Q: The target is a bacterial phosphomannose isomerase, with this sequence: MGWYDSVDMGGRFQVKRICVNPGASLSLQMHHHRAEHWIVVSGTAQVTCNEKTFLLTENQSTYIPITSVHRLANPGKIPLEIIEVQSGSYLGEDDIERFDDVYGRAEHANEAKIAR

The starting design is a 69-residue minibinder: MRRRITDEQAQRIADSFSRYYRSRGARVNLVPLPDPDVGRLFILFVDDRDIAVLIILDDGEVYPAVFRR

Co-folded model of the target and the binder:
Amino acid sequence: MGWYDSVDMGGRFQVKRICVNPGASLSLQMHHHRAEHWIVVSGTAQVTCNEKTFLLTENQSTYIPITSVHRLANPGKIPLEIIEVQSGSYLGEDDIERFDDVYGRAEHANEAKIAR
Amino acid sequence: MRRRITDEQAQRIADSFSRYYRSRGARVNLVPLPDPDVGRLFILFVDDRDIAVLIILDDGEVYPAVFRR
């Protein structure tokens, strides 16, 4: 399962291009200091934001407020590609809490080590 | 400066990008994306090929990122 990030940086924002393989998902996560916009470039995104889960298709977008617990997943058969715009007072990569895998994914995840 | 760039000024900047692409023959759909922290984020859908994210900062600086789908 591979990730591919494209990164543009500004002082108060960061733009990334994220690709999620068919059937894969990112961890459920939360940020204390940044919000995110997700814009679907291709494919279908399954978005979890707090208590809601919904789909986004090409050219659709959603806003992920600061402190929202959220997950991006690809339920489809083709690669999901999104543009993610992060905004907020602090955009450091250490501003993340992950909630997945309490019971299931610890095995290789090496996920603490993969956070590069 | 007595104040940061207004929403109207930001909209005019985004409109100028739309006009630029249209002058080159492209069909453009400009969509504002409200953001309480950034405030002035726009998406341009250019024909069926390109997506441009425009981030317009409070001082008027523009950070465009263009993606081909």

Where do the two meet?

A: Every structure and binding effect here is a computed estimate, plausible but never measured. The site is a sheet face where target F13, V15, I39, V41, I83 and V85 form a hydrophobic patch, bordered by R17, H37, N59 and S87. The binder covers it with three strands, the loop around positions 33 to 38, and its tail.

Q: What does I to L at position 55 of the binder do?

A: Predicted affinity falls, so isoleucine stays. I55, in the third strand, rests against target F13, while the mutant cannot be placed reliably on the target. The two side chains are equal in size, which suggests that branching matters here.

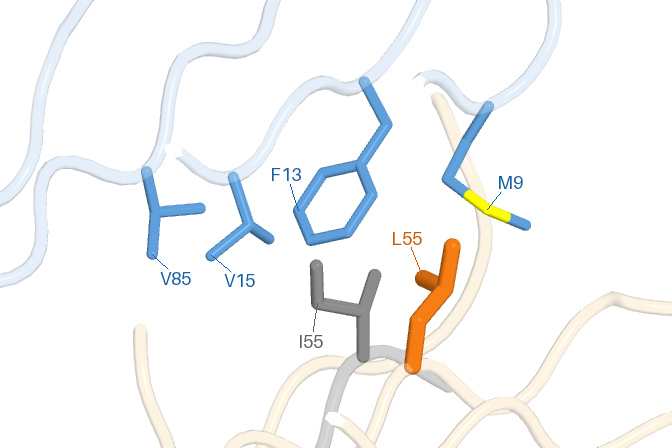
I to L at position 55, with the old side chain gray, the new one orange, and target M9, F13, V15 and V85 blue. In every panel, a dashed line is a polar contact in that particular model; the description keeps to bonds found in a majority of the models.

Q: And D to E at position 37?

A: Predicted affinity is about the same, and the mutation is not kept. The loop aspartate only grazes target R12, Y63, I66 and G88. The longer glutamate forms a salt bridge with R12 and leans on I66, but the cost of taking water away from the charges may cancel the gain.

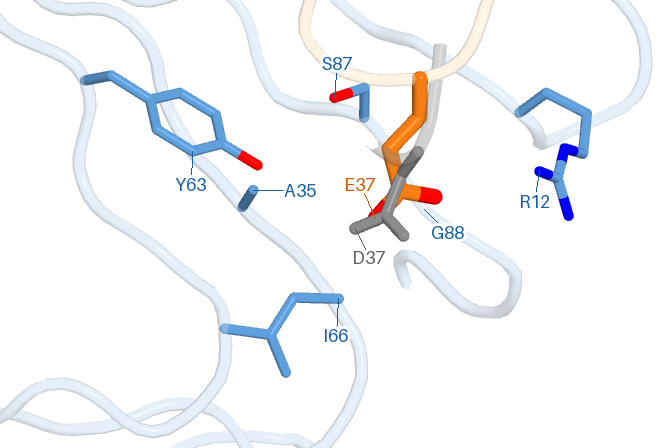
D to E at position 37, near target R12, Y63, I66 and G88.

Q: What about L to Q at position 33?

A: Predicted affinity hardly moves, so the starting design stands. The loop trades leucine's contact with target I39 for a hydrogen bond to target S61, apparently an even exchange.

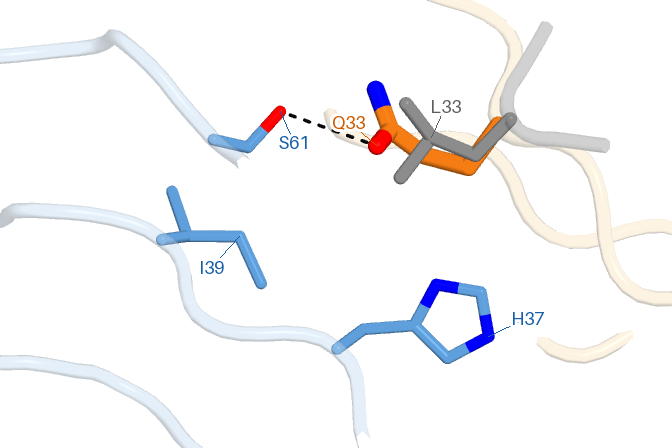
L to Q at position 33, with target H37, I39 and S61.

Q: How does D to I at position 37 fare?

A: Predicted affinity rises sharply, making this the best design so far. Where aspartate made only glancing contact, isoleucine settles against target S87 and G88. A branched, uncharged side chain probably fits closely over these small residues without burying a charge. Elsewhere, binder R69 gains a hydrogen bond to the backbone of target V41.

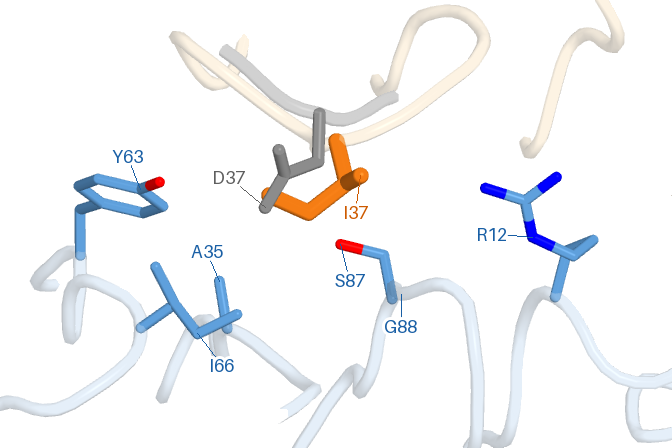
D to I at position 37, with target A35, I66, S87 and G88.

Q: With I37 in place, what about V to N at position 38 plus I to D at position 51?

A: This mutant is predicted to bind far more weakly and is dropped. Binder V38 lay against target R12 and F13, and binder I51 against target V41 and I83; now no dependable arrangement emerges. A charge facing the hydrophobic patch is a plausible cause, though either mutation could be responsible.

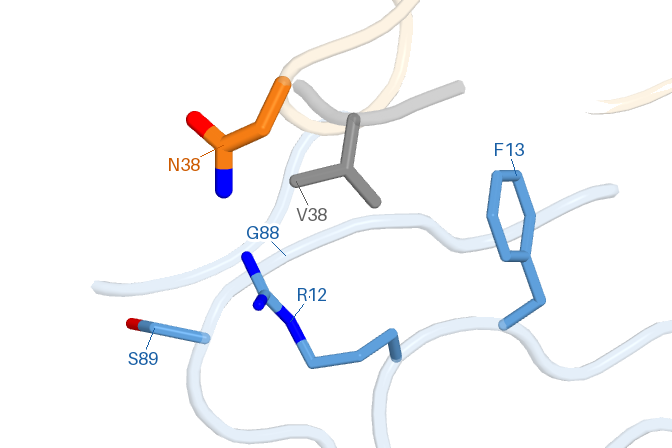
V to N at position 38, overlaid on the earlier pose, with target R12, F13, G88 and S89.

Q: And I to L at position 55 with R to E at position 69?

A: Predicted affinity is much lower, and neither is kept. Binder R69 formed a salt bridge with target E58 and hydrogen bonds to target N59 and the V41 backbone. The mutant's placement is uncertain. Glutamate might repel E58, but L55 was already unfavorable alone, so the loss cannot be assigned wholly to the tail.

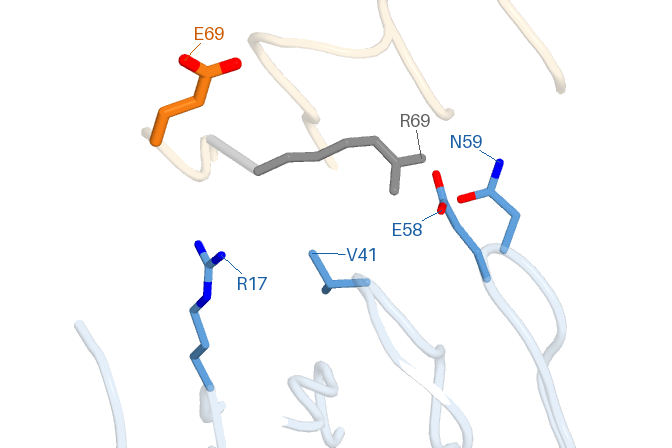
R to E at position 69, overlaid on the earlier pose, with target R17, V41, E58 and N59.

Q: What comes of P to T at position 34 with F to L at position 67?

A: Predicted affinity falls steeply, and the pair is set aside. The backbone of binder P34 hydrogen-bonded to target H37, while binder F67 covered target V15, R17 and I83. The mutant has no convincing binding geometry. A looser loop, the loss of a broad aromatic surface, or both could explain that.

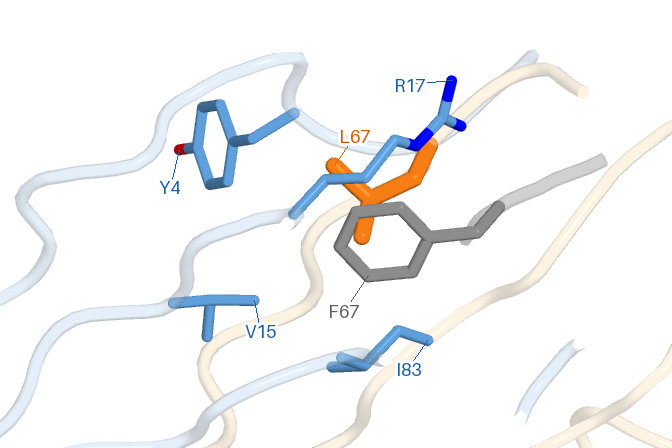
F to L at position 67, with target Y4, V15, R17 and I83.

Q: What about V to K at position 38 and Y to D at position 63?

A: The pair is predicted to bind much more weakly, so both are discarded. Binder V38 touched target R12 and F13, whereas binder Y63 had no consistent partner. Lysine beside R12 could be repelled, but with two mutations and no trustworthy complex, that remains a guess.

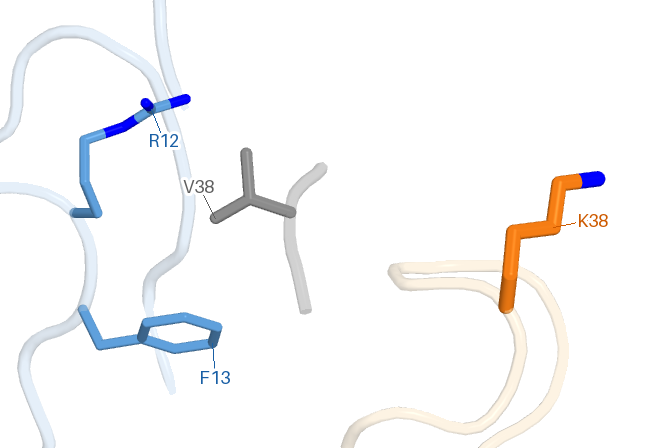
V to K at position 38, overlaid on the earlier pose, with target R12 and F13.

Q: And F to L at position 45 with R to L at position 69?

A: Predicted affinity is far lower, and the best design so far is unchanged. Binder F45, in the second strand, sat on target I39 and N59, and the mutant finds no clear seat. Leucine offers less surface at 45 and cannot make arginine's polar bonds at 69; either may matter.

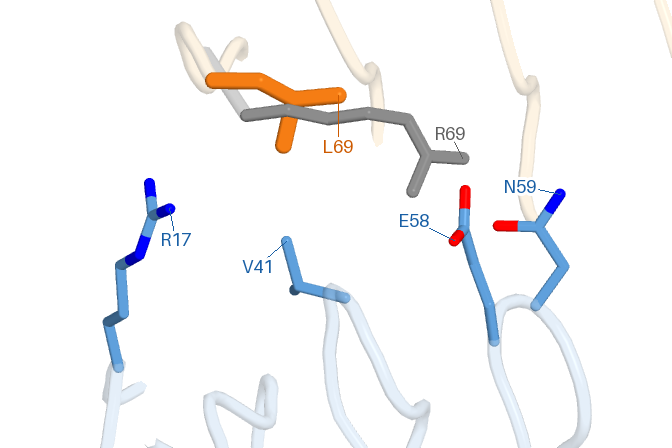
R to L at position 69, overlaid on the earlier pose, with target R17, V41, E58 and N59.

Q: What does I to R at position 37 do?

A: Predicted affinity falls a long way, so isoleucine remains. The arginine makes a backbone hydrogen bond with target R12 and touches target I66, but gives up the fit against S87 and G88. Together with aspartate and glutamate, it suggests that this spot prefers a nonpolar side chain to either charge.

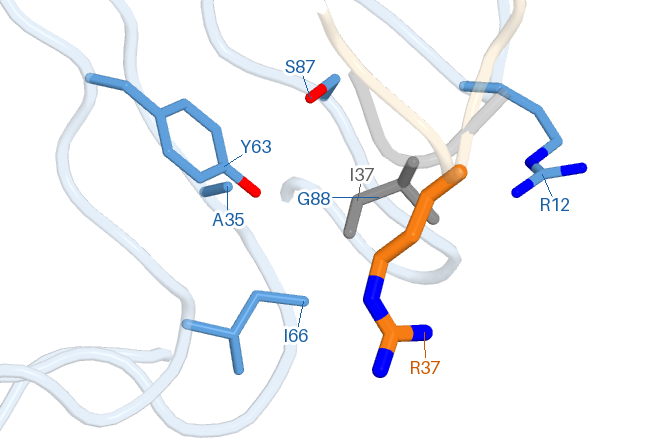
I to R at position 37, with target R12, I66, S87 and G88.

Q: And F to Y at position 45?

A: The mutant is predicted to bind more weakly, and phenylalanine stays. Tyrosine still lies against target N59 and hydrogen-bonds to its backbone, but loses target I39. Accommodating the hydroxyl may draw the ring off the hydrophobic patch.

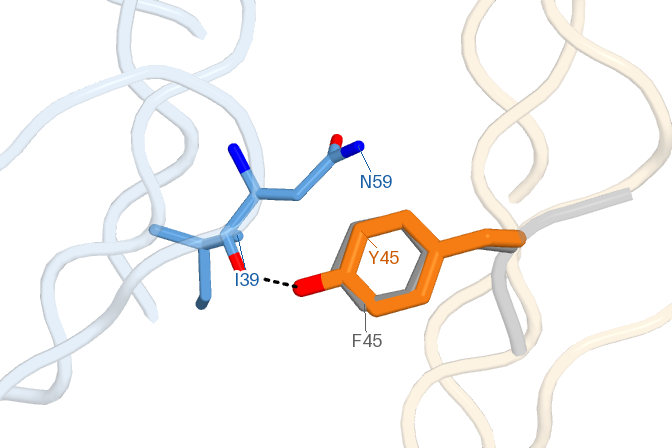
F to Y at position 45, with target I39 and N59.

Q: How about D to Q at position 35?

A: Predicted affinity is much higher, and Q35 joins I37 in the best design so far. Both old and new residues merely brush target H37 and Y63, so their own contacts do not explain it. Nearby, binder P34 gains contact with target Y63, and binder P36 with target F13. Perhaps replacing the short, charged side chain lets the loop settle better.

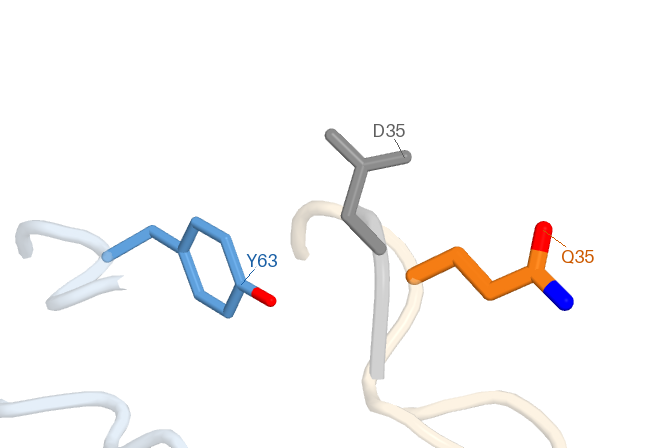
D to Q at position 35, beside target Y63.

Q: From there, what does V to L at position 38 do?

A: Predicted affinity falls, so valine is retained. Despite being larger, leucine only skims target R12 and F13, where valine sat closely, and binder I37 loses its backbone hydrogen bond to target S87. The extra bulk seems to displace the loop.

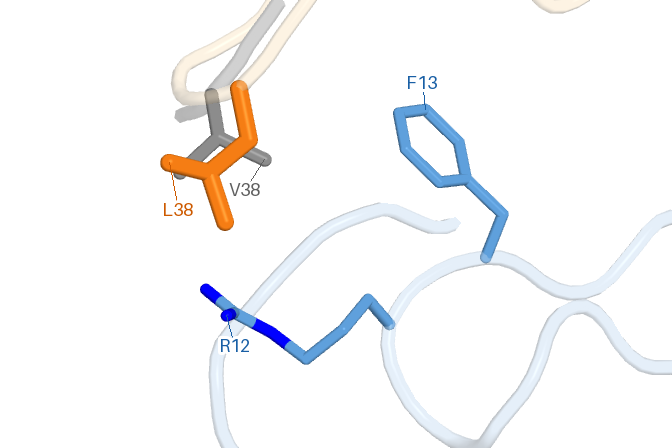
V to L at position 38, with target R12 and F13.

Q: And L to K at position 33?

A: This one is predicted to bind far more weakly and is not kept. Lysine still touches target H37, but exchanges target I39 for a hydrogen bond to S61, and binder P34 comes away from target Y63. Glutamine made a similar exchange harmlessly in the starting design, so the charge or the since-altered loop may be the difference.

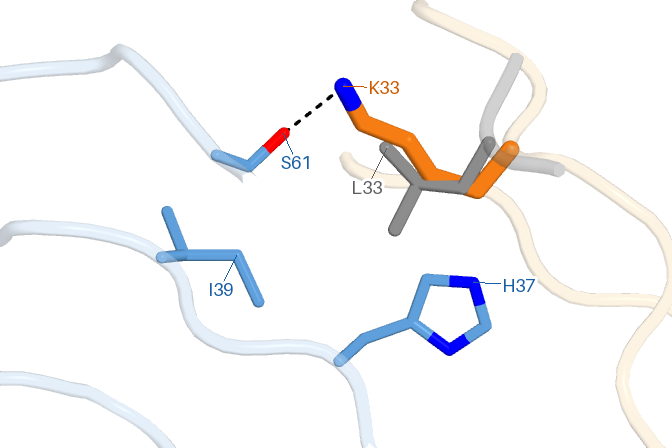
L to K at position 33, with target H37, I39 and S61.

Q: What about R to N at position 69?

A: Predicted affinity falls sharply, and arginine stays. It tied the tail to target V41, E58 and N59, and with asparagine the binder's placement becomes unreliable. This single mutation isolates the position: arginine's reach, its charge or both appear important.

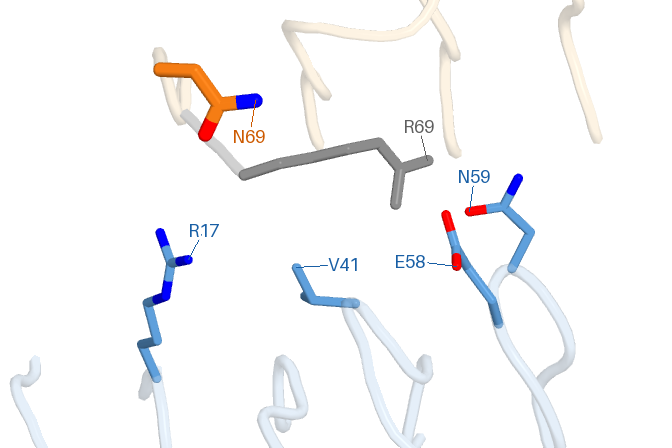
R to N at position 69, overlaid on the earlier pose, with target R17, V41, E58 and N59.

Q: What happens with Y to R at position 63 and P to E at position 64?

A: Predicted affinity rises, and both enter the best design so far. In the fourth strand, R63 keeps tyrosine's contact with target M9 and adds a hydrogen bond to its backbone. E64 just grazes M9, where proline had no lasting contact. Binder Q35 now rests on target Y63 in place of binder P34 and forms a backbone hydrogen bond with it, while binder V53 shifts from target I83 to V15. The new bonds may help, as may removing a proline from a strand, but neither mutation can be credited alone.

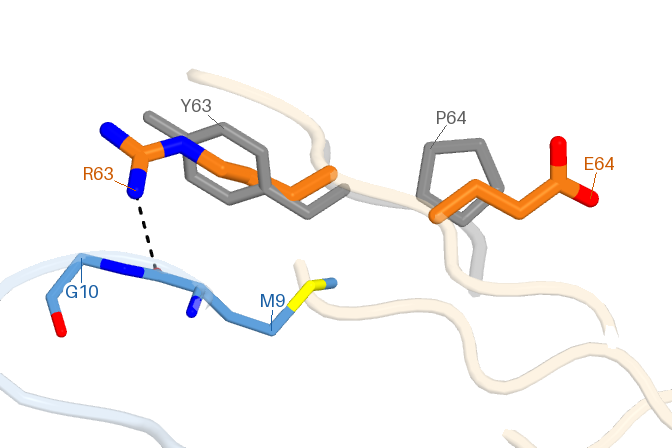
Y to R at position 63 and P to E at position 64, with target M9 and G10.

Q: And V to G at position 38 with D to Y at position 50?

A: Predicted affinity is lower, so neither is adopted. Glycine scarcely reaches target R12 and F13, which valine covered. Binder P36 also loses F13, and binder Q35 moves from target Y63 to F13 and S87. Position 50 has no regular target partner either way, making the missing valine the likelier cause, though unproven.

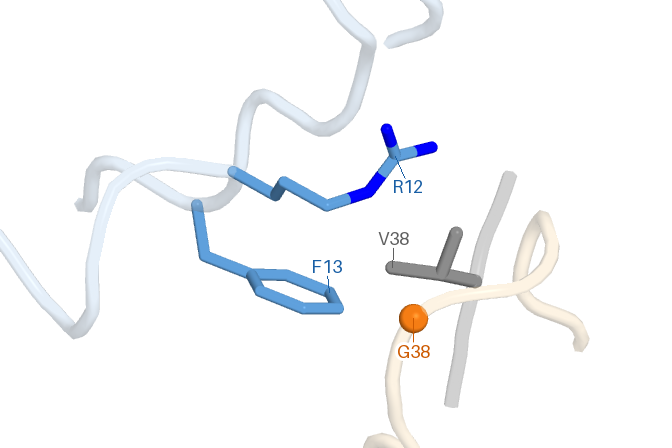
V to G at position 38, with target R12 and F13.

Q: Which design comes out best overall?

A: The one with D to Q at position 35, D to I at position 37, Y to R at position 63 and P to E at position 64: MRRRITDEQAQRIADSFSRYYRSRGARVNLVPLPQPIVGRLFILFVDDRDIAVLIILDDGEVREAVFRR

It is predicted to bind far more tightly than the start, with a confidently modelled interface.

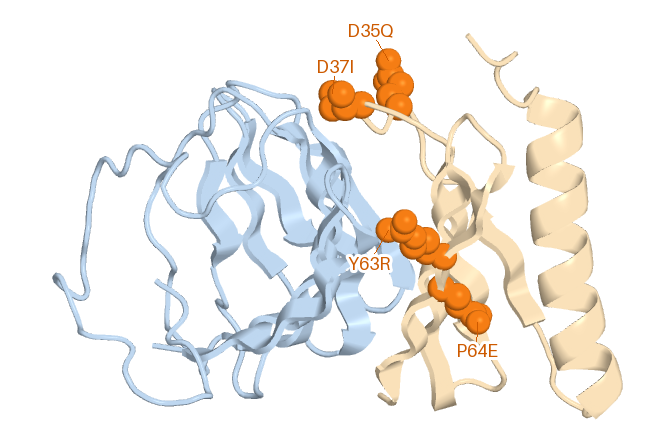
The whole final complex, with the target pale blue, the binder pale orange, and side chains that differ from the start as orange spheres.

Q: What does this target want from a binder?

A: The predictions favor hydrophobic strands over the target's patch, carried by binder L41, I43, F45, I51, V53, I55, L57 and F67. Shape seems to count, since even leucine at 55 or tyrosine at 45 lowers predicted affinity.

In the binder's loop, they favor uncharged residues: leucine at 33, with glutamine tolerated in the starting design; glutamine over aspartate at 35; isoleucine at 37 against target S87 and G88; and valine at 38 against target R12 and F13. At the edges, they favor arginine at 69, reaching target E58 and N59, and the R63 and E64 pair beside target M9.

They argue against charges at 35 or 37, lysine at 33, resizing V38 and replacing R69. They also give no reward for trading a hydrophobic contact with target I39 for a new hydrogen bond.